Antibody substitutions against a LAMTOR2-like protein

A tyrosine on a helix near the C-terminus marks this site on the ragulator complex protein LAMTOR2-like from Amphibalanus amphitrite. The binder is an antibody Fv. All structures and binding effects described here are computed, and none has been measured.

Target sequence: MNDSAPPAVQMLKPKVVSEVLGQAVTDGVTGAILMNLEGAPLAYSGGGSEQQCDVVAAIASNIWAAGTKHGLTVFDDQLALQLFDCEEGRMCVCPVTSLLLCVFGARTVPLGMLRAKAEALGGYLSGPLTEVAGAD

Starting Fv: VH: QVQLVQSGAEVKKPGSSVKVSCKASGGTSNDYIVSWVRQAPGQGLEWMGGIVTLLNLTNYAQKFQGRVTITADESTSTAYMELSSLRSEDTAVYYCAREDIGDDDPGASLVWGQGTMVTVSS VL: QSVLTQPPSVSGAPGQRVTISCTGGNSNTLTRIYYHWYQQLPGAAPKLLIYGNNKRPSGVPDRFSGSQSGTSASLAITGLQADDEADYYCQSNFIYSVHLFFGGGTQLTVL

This is the structural model for those sequences.
């Protein structure tokens, strides 16, 4: 049984955030990364190695920036989510407050499940991370 | 449409615990959140915490940290909120609210239970 | 808890238009934030009046409308009726977050 959720102040600790991210790393999902808009990982779970997570974070942040620019140009609107359906895997990138969350896994993970996990994890983190940042 | 039915009213003594249930019926998604909110007499709505069932992750308001436990049993489509070390100021109506994840129309699946009155008196 | 600010009370005569503000929501975020509005009649549970900033559930008359701009939301009631006299709460949350932020409530009096 989950004894209690960590207090919001504990979300400053990368280990605590990594444990939360790990709840999504099941059922074909192989990794989850929380990163800033510049592509620096702040916490991660899974994904093989730290070096692989660094590469994924850098790429995801660049594609997000490009997608945001083009979304603003085409729709005059904020980019909500990106899905990548590749032969070797699948990835979902979505925002969490002023940060990015990337959830990725094997090509066998249904895209709907990958999106559901990313959105659920992002929604969960949004409250605690907002409280830590001092925005009320 | 999903319907939430909560357990019946309870009268409790200070220092005891209460566990309120919230059962969903109707065509339900497997991916949802449940939030718990209370309202003391004459007061506003106060968020207590909630659970993301897909990930089995809980978040509690700081005021209730250490006294509240929120769980879900997917086999019975029932969420639970347990509040321990009850005090007179915990007298309130307790509500559950549920929303499905991944709906293209955010908020459209939002439903509330009917409320459960919990009275704490000596 | 994060505070959304509502006026403590508003009033209007029958047939008039009133608005209720909800300010102090989160800003400078990439994550979508949605506002909901609830009506609470005396002695009753809160009833969802507006969801997703501006959408009405089935059964809610179109004289109730919601809007959102930046960190603020507004509920408008036109054609004010005596049975609109109630408490009104705004609520915000990040999309799919279990963390709900409530306003303090606004008591509407119909004169």

Numbering is sequential along each chain. Antibody residues are marked heavy or light, and all others belong to the target. Initially, heavy CDR-H2 gathers around that tyrosine, Y124, light CDR-L3 follows the helical surface from E119 to E131, and light CDR-L1 meets P95 to S98. Each variant is made from and compared with the reference, the best design so far, beginning with the starting Fv.

Heavy L55Q/T58N has a strongly negative predicted effect. In the reference, heavy L55 packs against Q23, A24, A120 and L121, and heavy T58 hydrogen-bonds to Y124 through its backbone. The variant cannot be placed reliably. A polar amide probably suits the leucine's largely nonpolar patch poorly, though either substitution could be responsible.

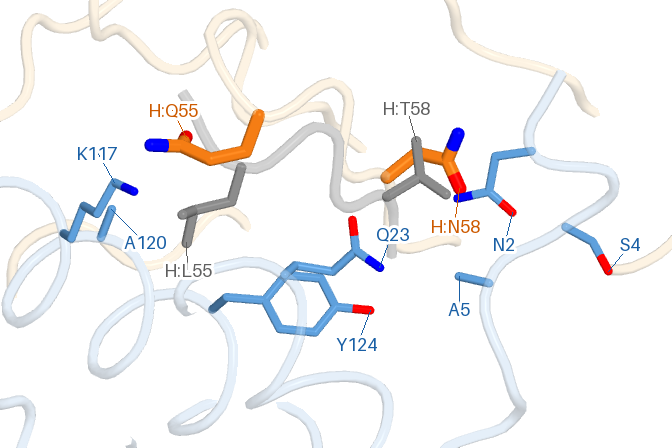
Heavy L55Q/T58N laid onto the earlier pose near Q23, A120 and Y124, with old side chains gray, new ones orange and target residues blue. The close-ups each come from a single predicted structure, whose polar contacts are dashed; only those that persist from model to model count as bonds in the text.

Heavy L54F with light L30P leaves the modelled interaction about as strong. Heavy F54 adds A120 to the leucine's contacts with A116 and K117. Light P30 gives up packing on L37, P95 and S98 and a backbone hydrogen bond with T97. The pose shifts, adding heavy-chain contacts at A116 and K117 and shedding others at Q23 and A5, so gains may offset losses.

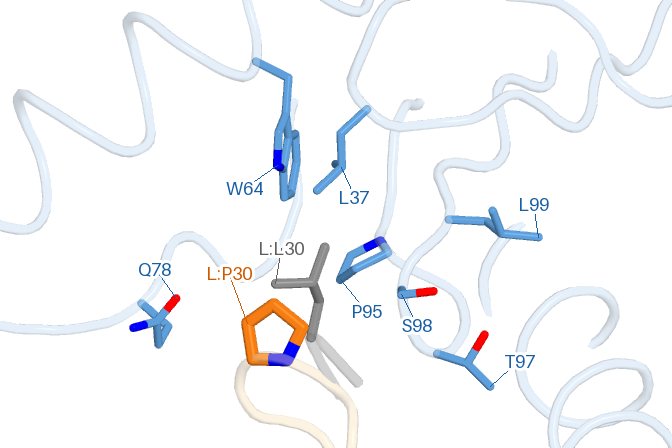
Light L30P near L37, P95, T97 and S98.

Heavy L55Q alone is expected to be a far weaker binder, again without a dependable pose. This substitution is therefore enough to explain the earlier pair's result, and it suggests that the patch formed by A24, A120 and L121 needs a hydrophobic partner.

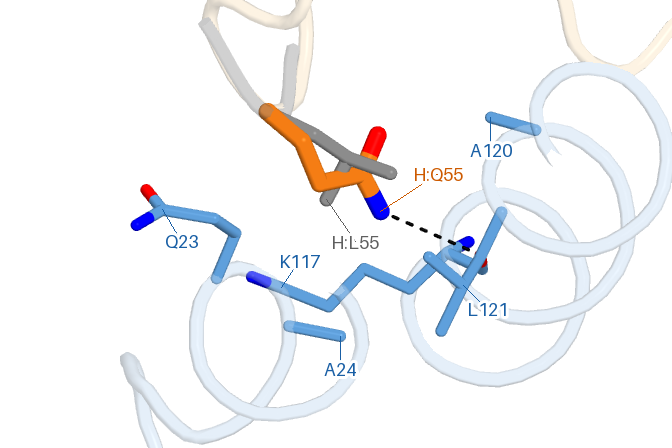
Heavy L55Q beside Q23, A24, A120 and L121.

With light T29D/H99K, the modelled interaction gets much weaker. Light T29 rests on T97 and light H99 on G127 and E131 in the reference, but the variant has no settled position. Lysine might seem a match for E131, yet charges can be costly to bury, and the two effects cannot be separated.

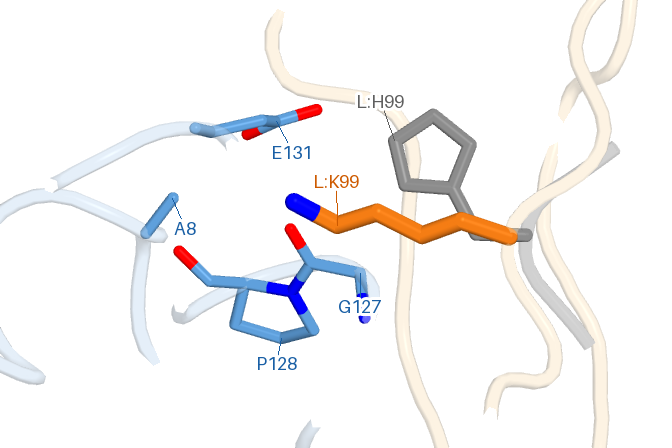
Light H99K laid onto the earlier pose near G127, P128 and E131.

Heavy L54V with light L30I/I95M underperforms in silico. The shorter heavy V54 loses A116 and K117 and only grazes A120. Light I30 keeps the T97 backbone bond but loses L37, while light M95 remains peripheral. Heavy L55 also leaves Q23. The lost packing apparently outweighs the gains, which include a salt bridge from heavy D104 to R115.

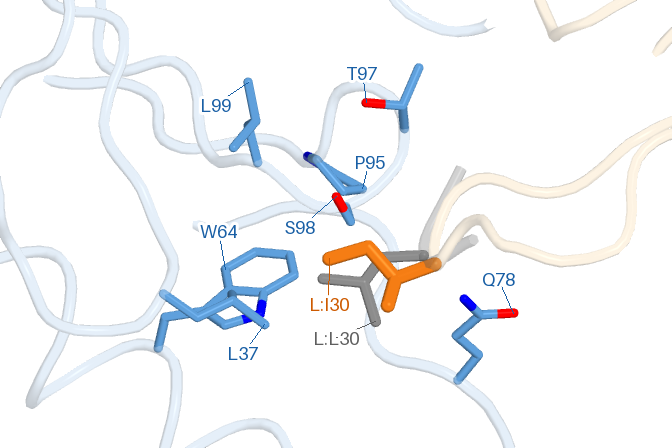
Light L30I near L37, P95, T97 and S98.

For light Y96D/S97A, the predicted effect is sharply negative, and no credible complex emerges. Light Y96 had packed on E119, and light S97 had hydrogen-bonded to the G123 backbone. Aspartate would put like charges together and alanine removes the hydroxyl, so either could contribute.

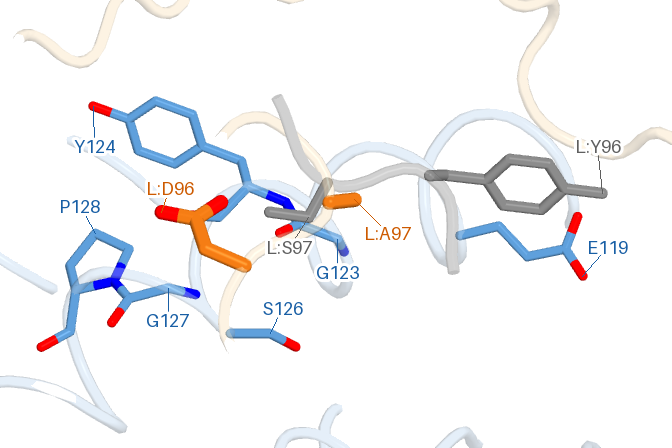
Light Y96D/S97A laid onto the earlier pose near E119 and G123.

Heavy N56R/I101L/G102Y is expected to be a weaker binder. Heavy R56 finds no lasting partner where asparagine brushed N2, heavy L101 retains A120, and heavy Y102 gains packing on A116. Elsewhere, heavy L55 loses Q23 and heavy Y60 loses A5, so the added bulk may unsettle neighbouring contacts.

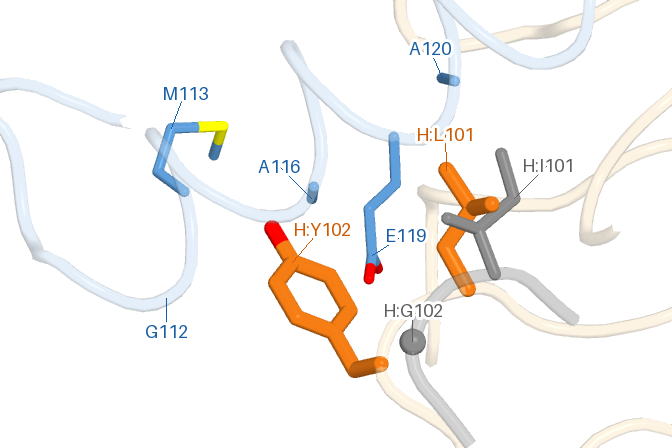
Heavy I101L/G102Y near A116, E119 and A120.

Heavy D104P makes essentially no predicted difference. The aspartate only skims R115 and the proline has no persistent contact, suggesting that this position contributes little.

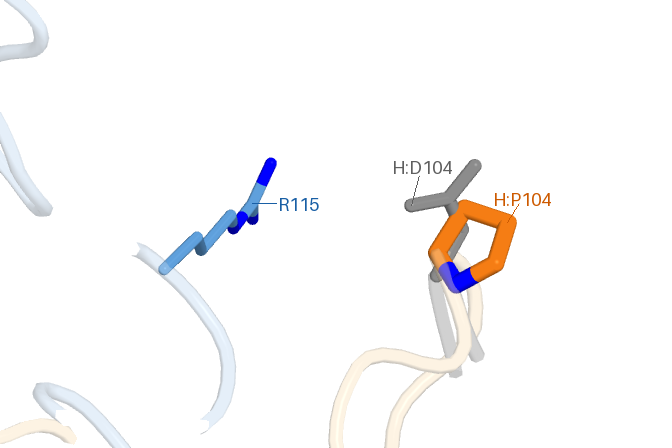
Heavy D104P near R115.

Heavy D31E with light L30M performs on par with the reference in silico. Heavy E31 loses a marginal contact with A116. Light M30 keeps the leucine's contacts, reaches L99 and adds a backbone hydrogen bond to Q78. These extra contacts bring no evident advantage, and the starting Fv remains the reference.

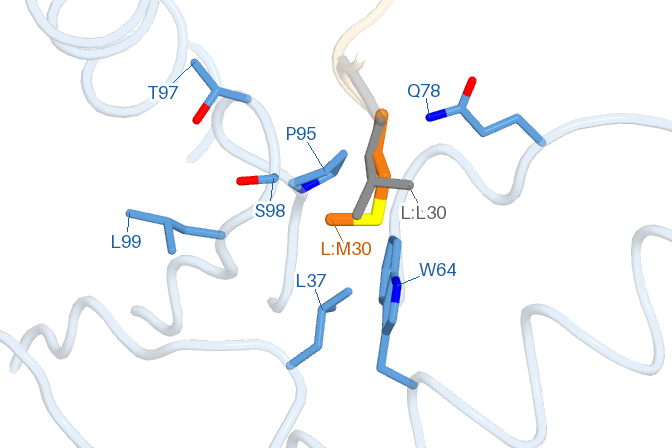
Light L30M near L37, Q78, T97 and L99.

With light T29I/S97G/H99Y, the modelled interaction gets stronger, and this variant becomes the reference. Light I29 still packs on T97. Light G97 gives up the hydrogen bond to G123, showing that bond to be dispensable here. Light Y99 keeps the histidine's packing on G127 and E131 and adds a hydrogen bond to E131. A ring lying over glycine while its hydroxyl meets an acid is a plausible gain, although no substitution is isolated.

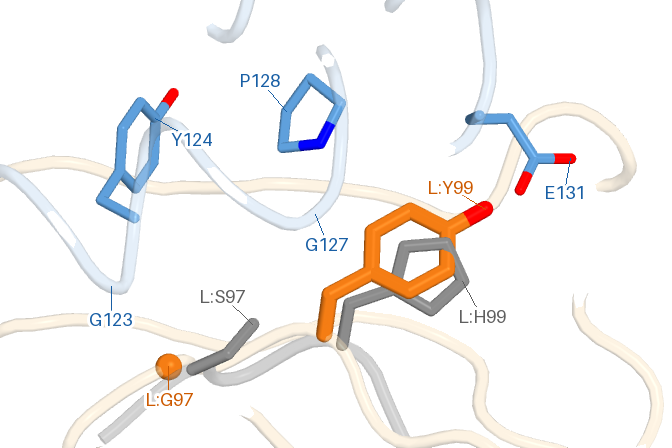
Light S97G/H99Y near G123, G127 and E131.

The predicted effect of heavy L54F/T58S is negative. Heavy F54 again adds A120 to A116 and K117, heavy S58 preserves the backbone bond to Y124, and heavy V52 regains packing on Y124. The contacts do not explain the decline.

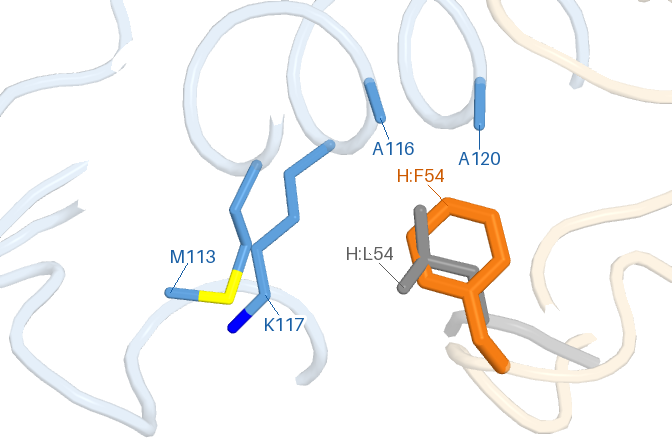
Heavy L54F near A116, K117 and A120.

Heavy V52Y with light V98F underperforms badly in silico. Both valines lie at the edge of Y124, with heavy V52 also near A120, and the variant yields no trustworthy pose. Two added rings may crowd the target's tyrosine.

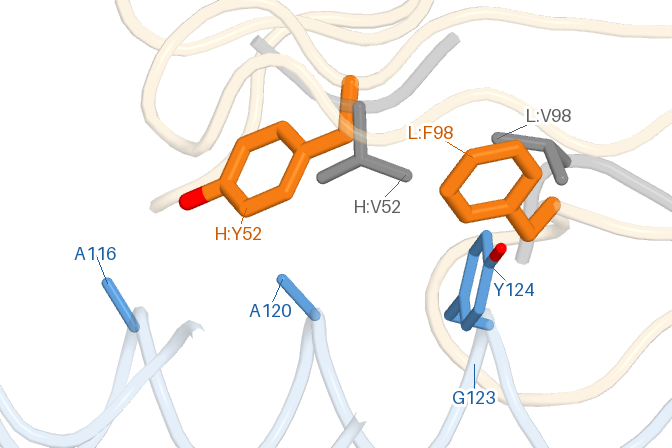
Heavy V52Y and light V98F around A120 and Y124.

Light V98T outperforms the reference in silico and replaces it. Threonine, like valine, only brushes Y124. Elsewhere, light T31 gains packing on S126 and loses a hydrogen bond to the V96 backbone. A polar group of similar size may suit this margin better, but the direct contacts offer little explanation.

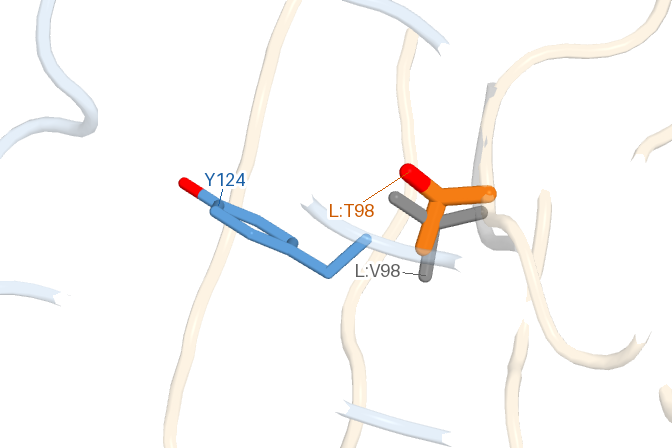
Light V98T beside Y124.

Heavy L57W/N59I is expected to be a much weaker binder, and its placement is uncertain. In the reference, heavy L57 fits against V20, Q23 and Y124, and heavy N59 also packs on Y124. Tryptophan may be too large for that space, or isoleucine a poor replacement for the amide.

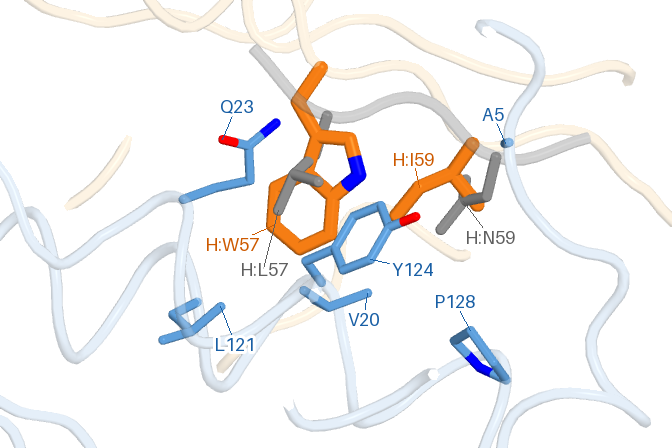
Heavy L57W/N59I laid onto the earlier pose near V20, Q23 and Y124.

Heavy D31S/V52D has a positive predicted effect and is carried forward. Heavy S31 loses the aspartate's faint contact with M113. Heavy D52 merely grazes A120, whereas the valine in this reference packs on Y124. Light Y96 gains packing on A120, hinting at a subtle reseating, but the cause remains unclear.

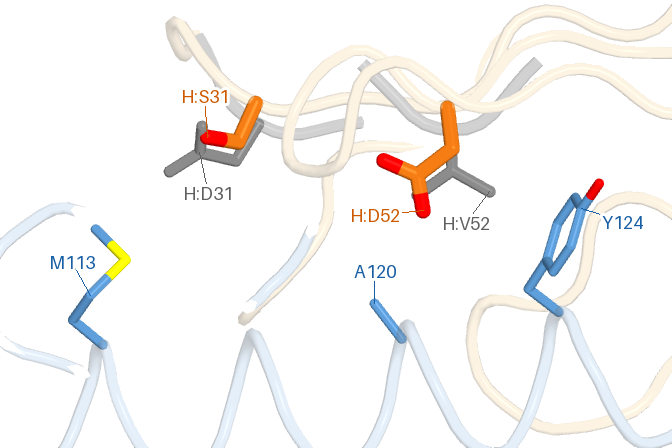
Heavy D31S/V52D near M113, A120 and Y124.

This last variant is the best overall. It combines heavy D31S/V52D with light T29I/S97G/V98T/H99Y, has a confidently modelled interface and is predicted to bind far more strongly than the starting Fv.

Final Fv: VH: QVQLVQSGAEVKKPGSSVKVSCKASGGTSNSYIVSWVRQAPGQGLEWMGGIDTLLNLTNYAQKFQGRVTITADESTSTAYMELSSLRSEDTAVYYCAREDIGDDDPGASLVWGQGTMVTVSS VL: QSVLTQPPSVSGAPGQRVTISCTGGNSNILTRIYYHWYQQLPGAAPKLLIYGNNKRPSGVPDRFSGSQSGTSASLAITGLQADDEADYYCQSNFIYGTYLFFGGGTQLTVL

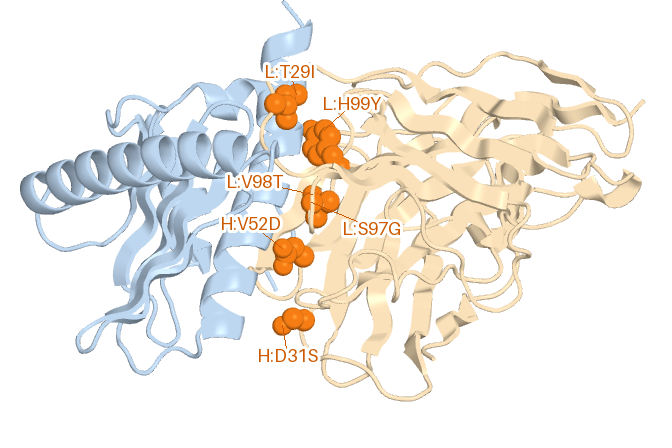
The final complex, with the target pale blue, the binder pale orange and side chains that differ from the start as orange spheres.

The predictions favor a hydrophobic CDR-H2 face. The clearest case is heavy L55, against A24, A120 and L121, supported by heavy L54 on A116 and K117 and heavy L57 on V20, Q23 and Y124. Y124 also makes hydrogen bonds with heavy N59 and the heavy T58 backbone. On the light chain, the favored design lays aromatic rings along the helical surface: light Y96 on E119 and A120, light F94 on S126, G127 and T130, and light Y99 bonding to E131. Light R32 forms a salt bridge with E119, and light L30 packs on L37 and P95, although that position appears tolerant.

Near Y124, the models prefer small or polar residues at heavy 52 and light 97 and 98. They argue against glutamine at heavy 55 and, on evidence from combined substitutions only, against added rings around Y124 or new charges at light 29, 96 and 99.